The starting design is a helical minibinder of 84 residues, modelled against a bacterial DUF4259 domain-containing protein. It meets the target mainly through its second and third helices and the loop leading into the second.

Target sequence: MGAWGYLPFENDDALGWLDELEGSGGDVIRGALAKVGGGYVEAPEGSIAIAAADITAACQGNPPGDLPENVAEWVTAHGAELTAEDVELALEAVGRVAGEESELAELWDDADEPEWRESLEDLSEGCARPYASE

Starting design: SRRRAILRRIEEVLGFPFSPRARAYLATASVEETRDMAAKMSEYLMQRDLGRAGADAPEAKARIREEYARRWEEVEPLLEELAQ

This is the structural model for those sequences.
């Protein structure tokens, strides 16, 4: 797995998955989040689920950080397709990727780079926060 | 090593330091795997900078796209050296 940083889109798996997301709607997000919903989480699926959760937070109006422009464009075009159930799925997915049955968590813990877990806490907060419009 | 020096030069051209995990991965990656990662990283960095420039900055965005095209022209020969 090729990762150059700890943020959701700073890895090969997330970027490869964005090609699949292009031209598609919210079902691709739901599919990515659902893939970590049972048993041991493999690192590629974990990385993709984190990217999908980041997009989910952005659709809530709470992007945890700067969004790549192509992701921001997808959010504008398709963000209304996501629902409260998708938010719950995203929170569950982040929890599973951070959990004890996760290859990605094992790799980052072994690297002793706490920024990854800190970024997942920020991501969970972005997903869980009520829509911030006024 | 020669391989490590080439990879560090790619890192410098793209303007983003590889994480320790990226360096470990690239230490044994094929040239094609290295090219794929570098291409994805370059696209990510461009999209990030475009996003930071904001909606009403077409001249700045054009400059960003030109810069990443120029950086990629520098990366290609480095990948060729890596294939030696």
């Amino acid at each position: 797995m090729g990762a150059w940083g700890y943020l959701p889109f700073e890895n090969d798996d997330a970027l490869g998955w964005l090609d699949e997301l292009e031209g598609s709607g919210g079902d691709v997000i739901r599919g990515a989040l659902a893939k970590v919903g049972g048993g041991y989480v493999e690192a590629p699926e974990g990385s993709i689920a984190i990217a999908a959760a980041d997009i989910t937070a952005a659709c809530q109006g709470n992007p945890p950080g700067d969004l790549p422009e192509n992701v921001a464009e997808w959010v504008t075009a398709h963000g209304a397709e996501l629902t409260a159930e998708d938010v719950e799925l995203a929170l569950e997915a982040v929890g599973r990727v951070a959990g004890e049955e996760s290859e990605l968590a094992e790799l980052w813990d072994d690297a002793d780079e706490p920024e990854w877990r800190e970024s997942l806490e920020d991501l969970s907060e972005g997903c869980a926060r009520p829509y911030a419009s006024e | 090593s020669r391989r490590r020096a080439i990879l560090r030069r790619i890192e410098e051209v793209l303007g983003f330091p590889f994480s320790p995990r990226a360096r470990a991965y690239l230490a044994t990656a094929s040239v094609e795997e290295t090219r794929d990662m570098a291409a994805k990283m370059s696209e990510y960095l461009m999209q990030r900078d475009l996003g930071r420039a904001g909606a009403d900055a077409p001249e700045a965005k054009a400059r960003i796209r030109e810069e990443y095209a120029r950086r990629w022209e520098e990366v290609e020969p480095l990948l060729e050296e890596l294939a030696q």

Target Trp4 lies among binder Phe16, Ala22, Met37, Lys40, Met41 and Tyr44. On one side, the binder's second helix reaches target Leu107, Trp108 and Glu113. On the other, binder Gln47, Leu50, Arg52 and Lys61 meet an acidic stretch of the target, Asp66 to Asn70. All structures and interface effects described here are computed, not measured. Each candidate is made from and compared with the working design, the best so far.

Swapping lysine 61 to histidine, in the fourth helix, makes the design far less likely to bind, by the model. The lysine forms a salt bridge with target Glu69, which a shorter, mostly neutral histidine probably cannot maintain. The candidate cannot be placed reliably, so its own contacts are unknown.

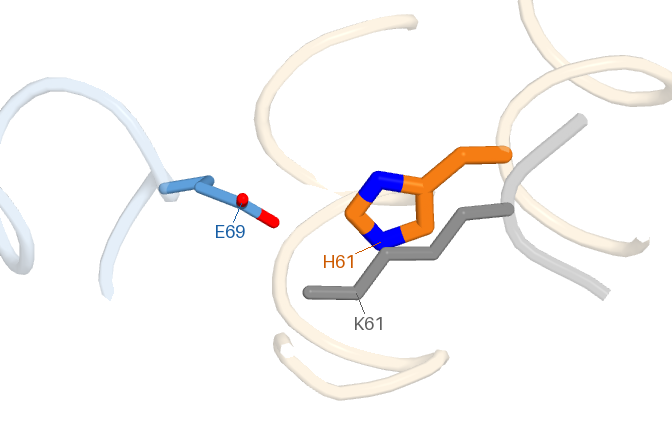
Lysine 61 to histidine near target Glu69, with the old side chain in gray, the new in orange and the target in blue. Here and below, any dashes link polar atoms that lie close in one sampled model; some don't hold up in repeat predictions, and the text doesn't count them.

Arginine 48 to methionine, in the third helix, leaves predicted affinity about the same. The arginine only grazes target Pro68, whereas methionine lies along target Asp66, Leu67 and Pro68, with no evident benefit from the added contact.

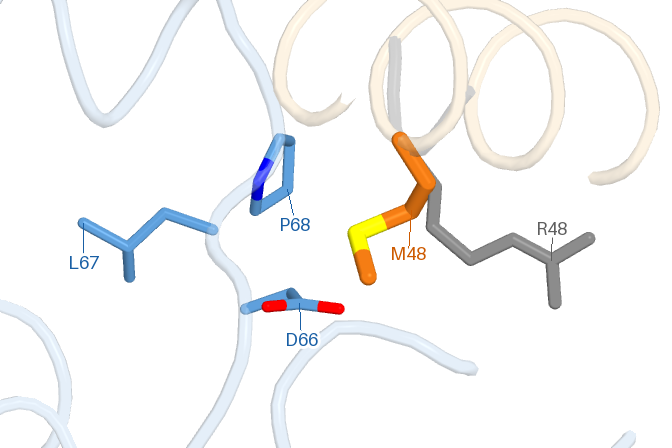
Arginine 48 to methionine, with target Asp66, Leu67 and Pro68.

Arginine 48 to leucine is predicted to be harmless, with no gain. Leucine rests against target Asp66 and Pro68, again suggesting that nonpolar contact adds little here. Arg48 stays.

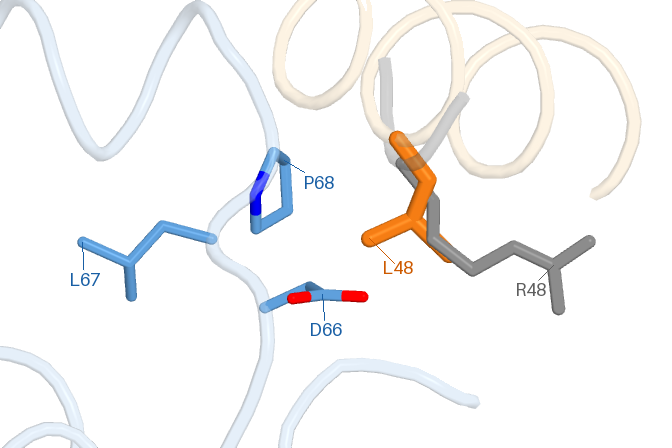
Arginine 48 to leucine, with target Asp66, Leu67 and Pro68.

With methionine 41 to valine, leucine 50 to lysine and arginine 52 to asparagine, all in the third helix, computed binding holds steady. Valine still touches target Trp4, lysine gains a salt bridge to target Glu69, and asparagine replaces the salt bridge to target Asp66 with a hydrogen bond. Binder Gln47 loses target Asn70, so gains and losses may cancel.

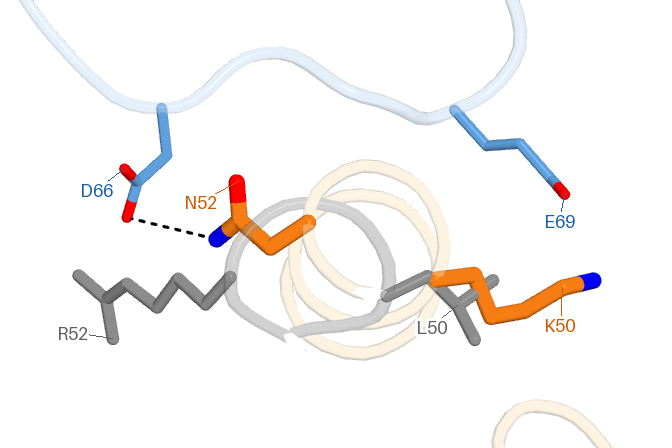
Arginine 52 to asparagine and leucine 50 to lysine, with target Asp66 and Glu69.

Changing glutamine 47 to threonine decreases predicted affinity. From the third helix, the glutamine contacts target Pro68 and hydrogen-bonds to the backbone of target Glu69 and Asn70. A short, branched threonine may fit this site poorly, although the candidate's placement is too uncertain to tell.

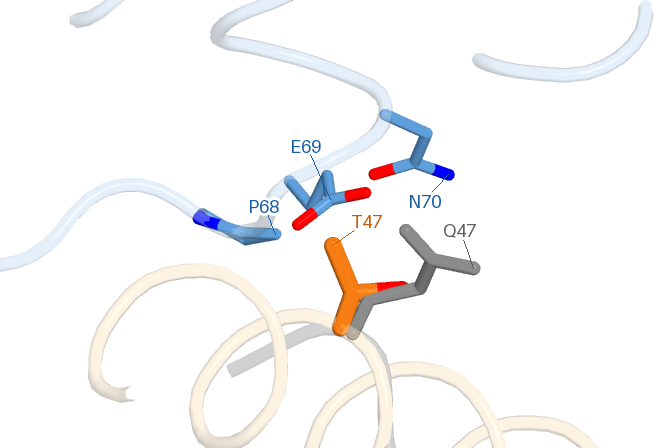
Glutamine 47 to threonine, laid onto the earlier design's pose, with target Pro68, Glu69 and Asn70.

With arginine 21 to methionine, in the second helix, computed binding goes up sharply. Both side chains lie against target Leu107 and Trp108, but methionine also reaches target Met1. This nonpolar patch probably suits a flexible, uncharged chain better than a charged one. The candidate becomes the working design.

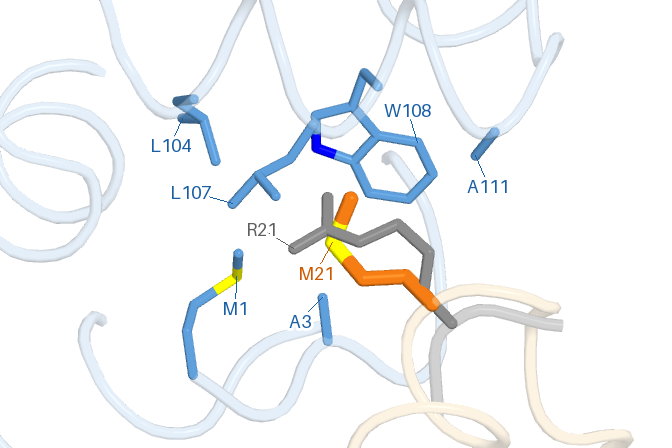
Arginine 21 to methionine, with target Met1, Leu107, Trp108 and their neighbors.

Alanine 22 to valine, tyrosine 25 to tryptophan and glycine 51 to asparagine are together predicted to be very harmful. Valine touches target Ala3 and Trp4 but lacks alanine's backbone hydrogen bond to the former, and binder Ser19 loses its bonds to both. Tryptophan keeps contact with target Met1, while asparagine bonds to the backbone of target Leu67. Added bulk in the second helix may displace the preceding loop, but no single swap can be blamed.

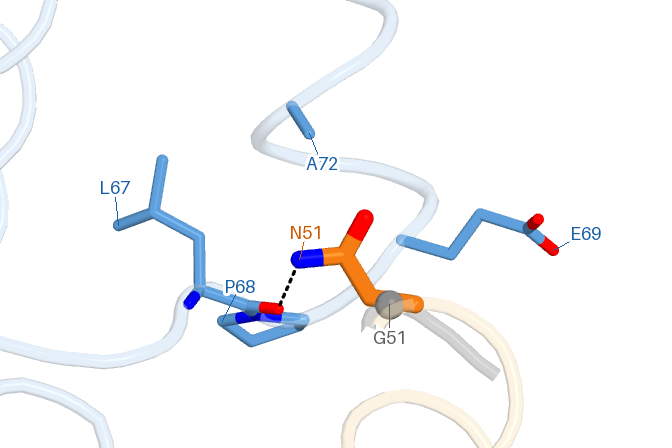
Glycine 51 to asparagine, with target Leu67, Pro68, Glu69 and Ala72.

Combining methionine 21 to serine, arginine 48 to methionine and glycine 51 to asparagine lowers predicted affinity. Serine scarcely reaches the nonpolar patch, while the other swaps add contact along the target's acidic stretch. Losing Met21 is a plausible cause, though it is not tested alone.

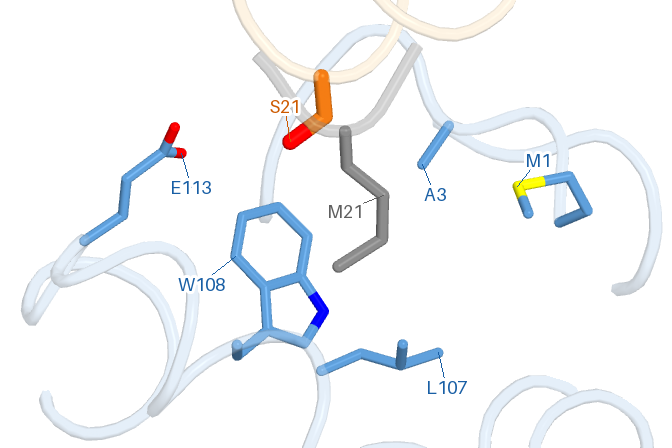
Methionine 21 to serine, with target Met1, Leu107, Trp108 and their neighbors.

A candidate with alanine 22 to tryptophan, lysine 40 to valine and arginine 48 to asparagine is much less likely to bind, by the model. No dependable complex emerges. Tryptophan may crowd target Ala3, and valine may fail to span target Trp4, Asp12 and Leu15 as lysine does.

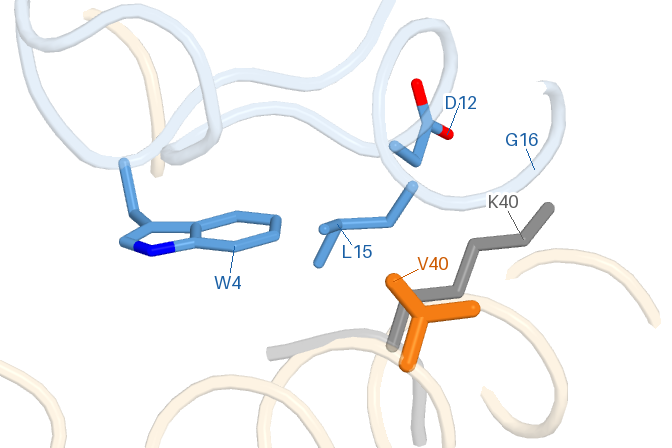
Lysine 40 to valine, with target Trp4, Asp12, Leu15 and Gly16.

Glutamate 32 to aspartate makes little difference to computed binding and is not kept. This third-helix swap preserves the charge, and neither residue has lasting contact with the target.

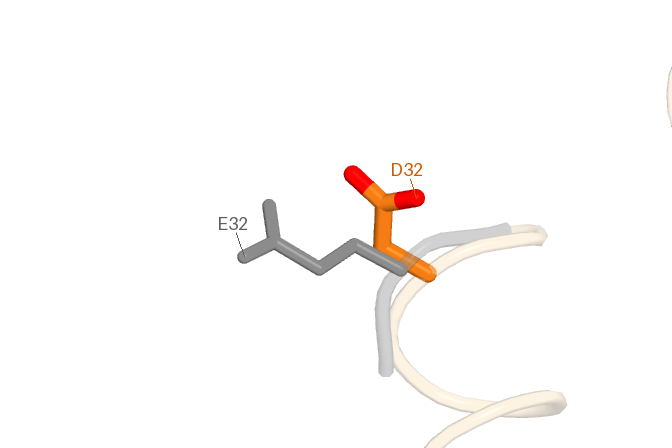
Glutamate 32 to aspartate, with no target residue close enough to draw.

After leucine 50 to serine, predicted affinity is essentially unchanged. Serine still touches target Glu69, suggesting that a large nonpolar side chain is unnecessary here. The working design retains leucine.

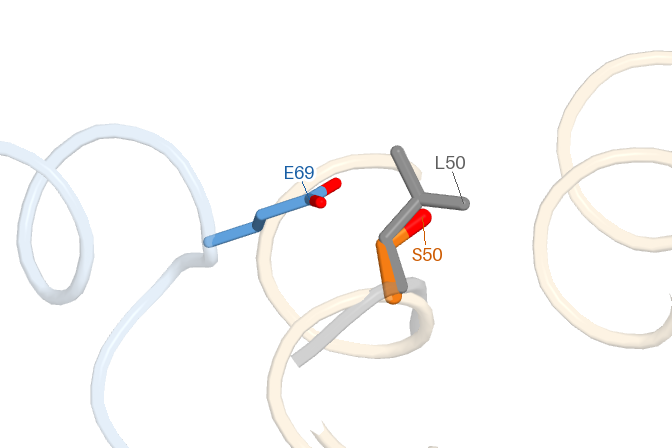
Leucine 50 to serine, with target Glu69.

Phenylalanine 18 to tyrosine, in the loop before the second helix, is predicted to be harmful. Either ring only brushes target Trp4, so the contacts do not explain the cost of the added hydroxyl.

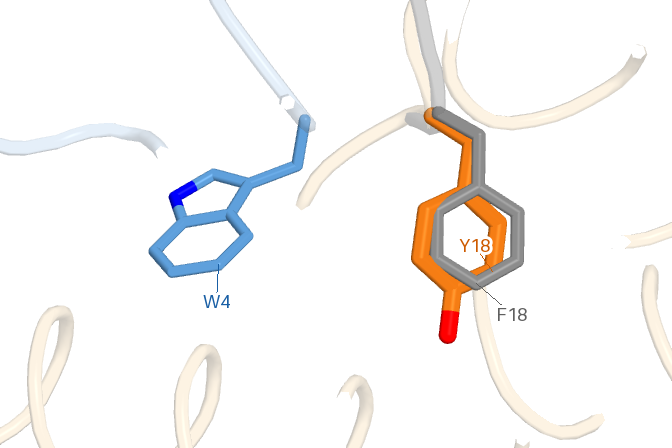
Phenylalanine 18 to tyrosine, with target Trp4.

On swapping alanine 22 to serine, computed binding goes down. Serine keeps the backbone hydrogen bond with target Ala3 and adds bonds to the backbone of target Ala3 and Trp4. These may not repay the cost of fitting a larger group here and stripping water from it.

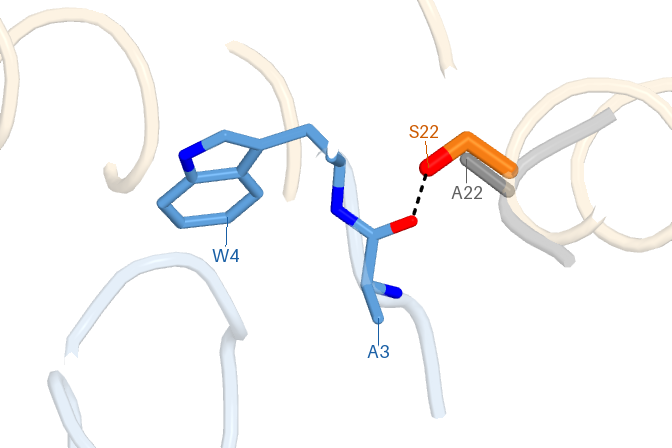
Alanine 22 to serine, with target Ala3 and Trp4.

Alanine 22 to tyrosine, lysine 40 to asparagine and glutamine 47 to asparagine together decrease predicted affinity. Both asparagines preserve their predecessors' contacts, and Asn40 adds a hydrogen bond to target Asp12. Tyrosine leans on target Ala3 and Trp4 without alanine's backbone bond, which again hints at limited room, though the swaps cannot be separated.

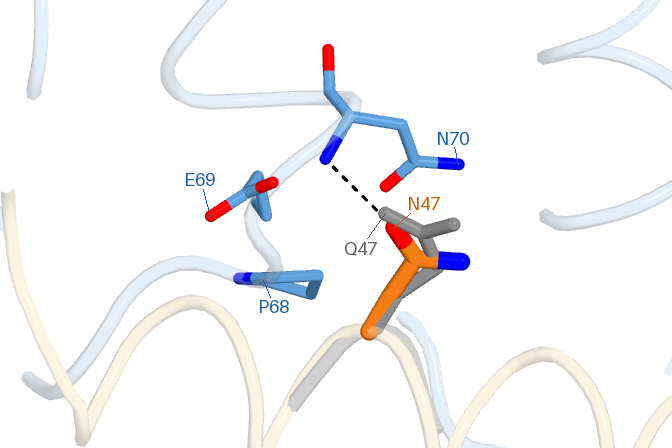
Glutamine 47 to asparagine, with target Pro68, Glu69 and Asn70.

Arginine 48 to lysine sends computed binding steeply down. Where arginine merely skims target Pro68, lysine rests on it and gains a salt bridge and a hydrogen bond with target Asp66. Binder Lys61 loses some contact with target Glu69, but the contacts do not account for so large a drop.

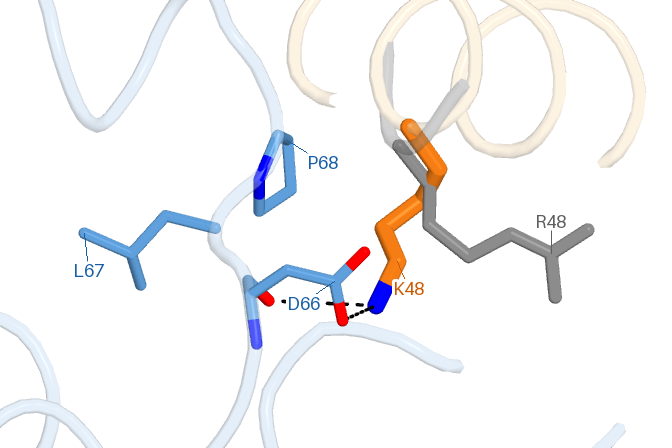
Arginine 48 to lysine, with target Asp66, Leu67 and Pro68.

Proline 20 to isoleucine, glutamine 47 to valine and arginine 48 to proline make binding far less likely, by the model. The candidate has no trustworthy position on the target. It gives up the proline that meets target Glu113 and the glutamine that holds target Asn70, and the new proline may distort the third helix.

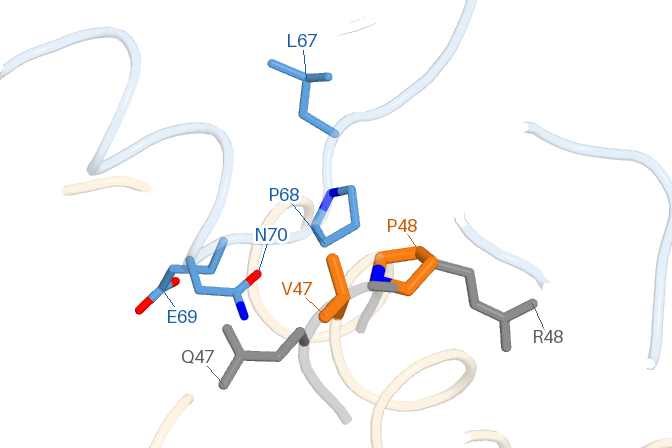
Glutamine 47 to valine and arginine 48 to proline, laid onto the earlier design's pose, with target Leu67 to Asn70.

With serine 19 to valine, methionine 46 to arginine and aspartate 56 to glycine, predicted affinity increases. In the loop before the second helix, valine gives up serine's hydrogen bond to target Ala3, keeps the backbone bond with target Trp4, and extends its contact to target Gly5, Tyr6 and Trp108. Nearby, binder Phe16 gains target Gly5 and Glu10, and the backbone of binder Met21 bonds to target Glu113, although binder Ala22 loses its bond to target Ala3. Positions 46 and 56 make no persistent target contact before or after, so valine's nonpolar fit is the likeliest explanation, but it is not isolated. All three swaps are kept.

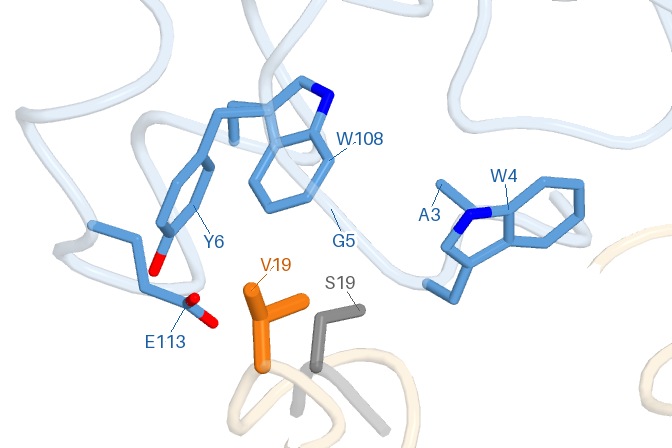
Serine 19 to valine, with target Ala3 to Tyr6, Trp108 and Glu113.

This candidate is the best overall. It carries Val19, Met21, Arg46 and Gly56, and is far more likely to bind than the starting design, by the model, with a confidently predicted interface.

Final design: SRRRAILRRIEEVLGFPFVPMARAYLATASVEETRDMAAKMSEYLRQRDLGRAGAGAPEAKARIREEYARRWEEVEPLLEELAQ

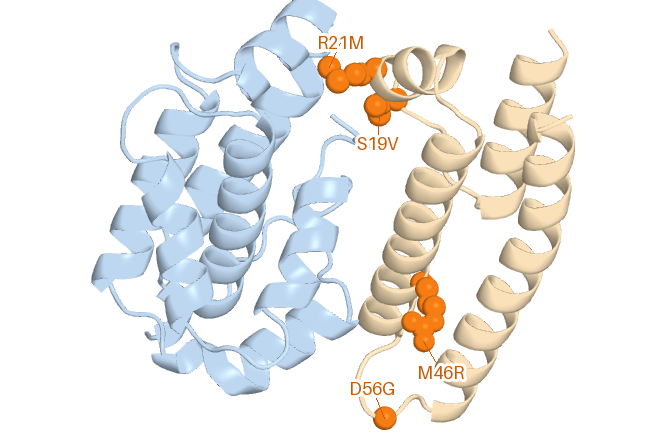
The final complex, with the target in pale blue, the binder in pale orange and side chains that differ from the start as orange spheres.

The predictions favor a binder that surrounds target Trp4 with nonpolar surface, supplied here by Phe16, Val19, Met37, Met41, Tyr44 and the hydrocarbon part of Lys40, with Tyr44 also hydrogen-bonding to target Glu10. The clearest gain comes from a flexible nonpolar side chain at binder position 21, facing target Leu107 and Trp108. Along the target's acidic stretch, they favor keeping binder Gln47 for its hydrogen bonds and Lys61 for its salt bridge to target Glu69, while position 50 is tolerant.

Binder position 48 accepts arginine, methionine or leucine, but the predictions argue against lysine there. They also disfavor tyrosine at 18 and anything larger than alanine at 22, although only serine is tested alone at that position. Extra hydrogen bonds or salt bridges do not by themselves ensure higher predicted affinity for this target.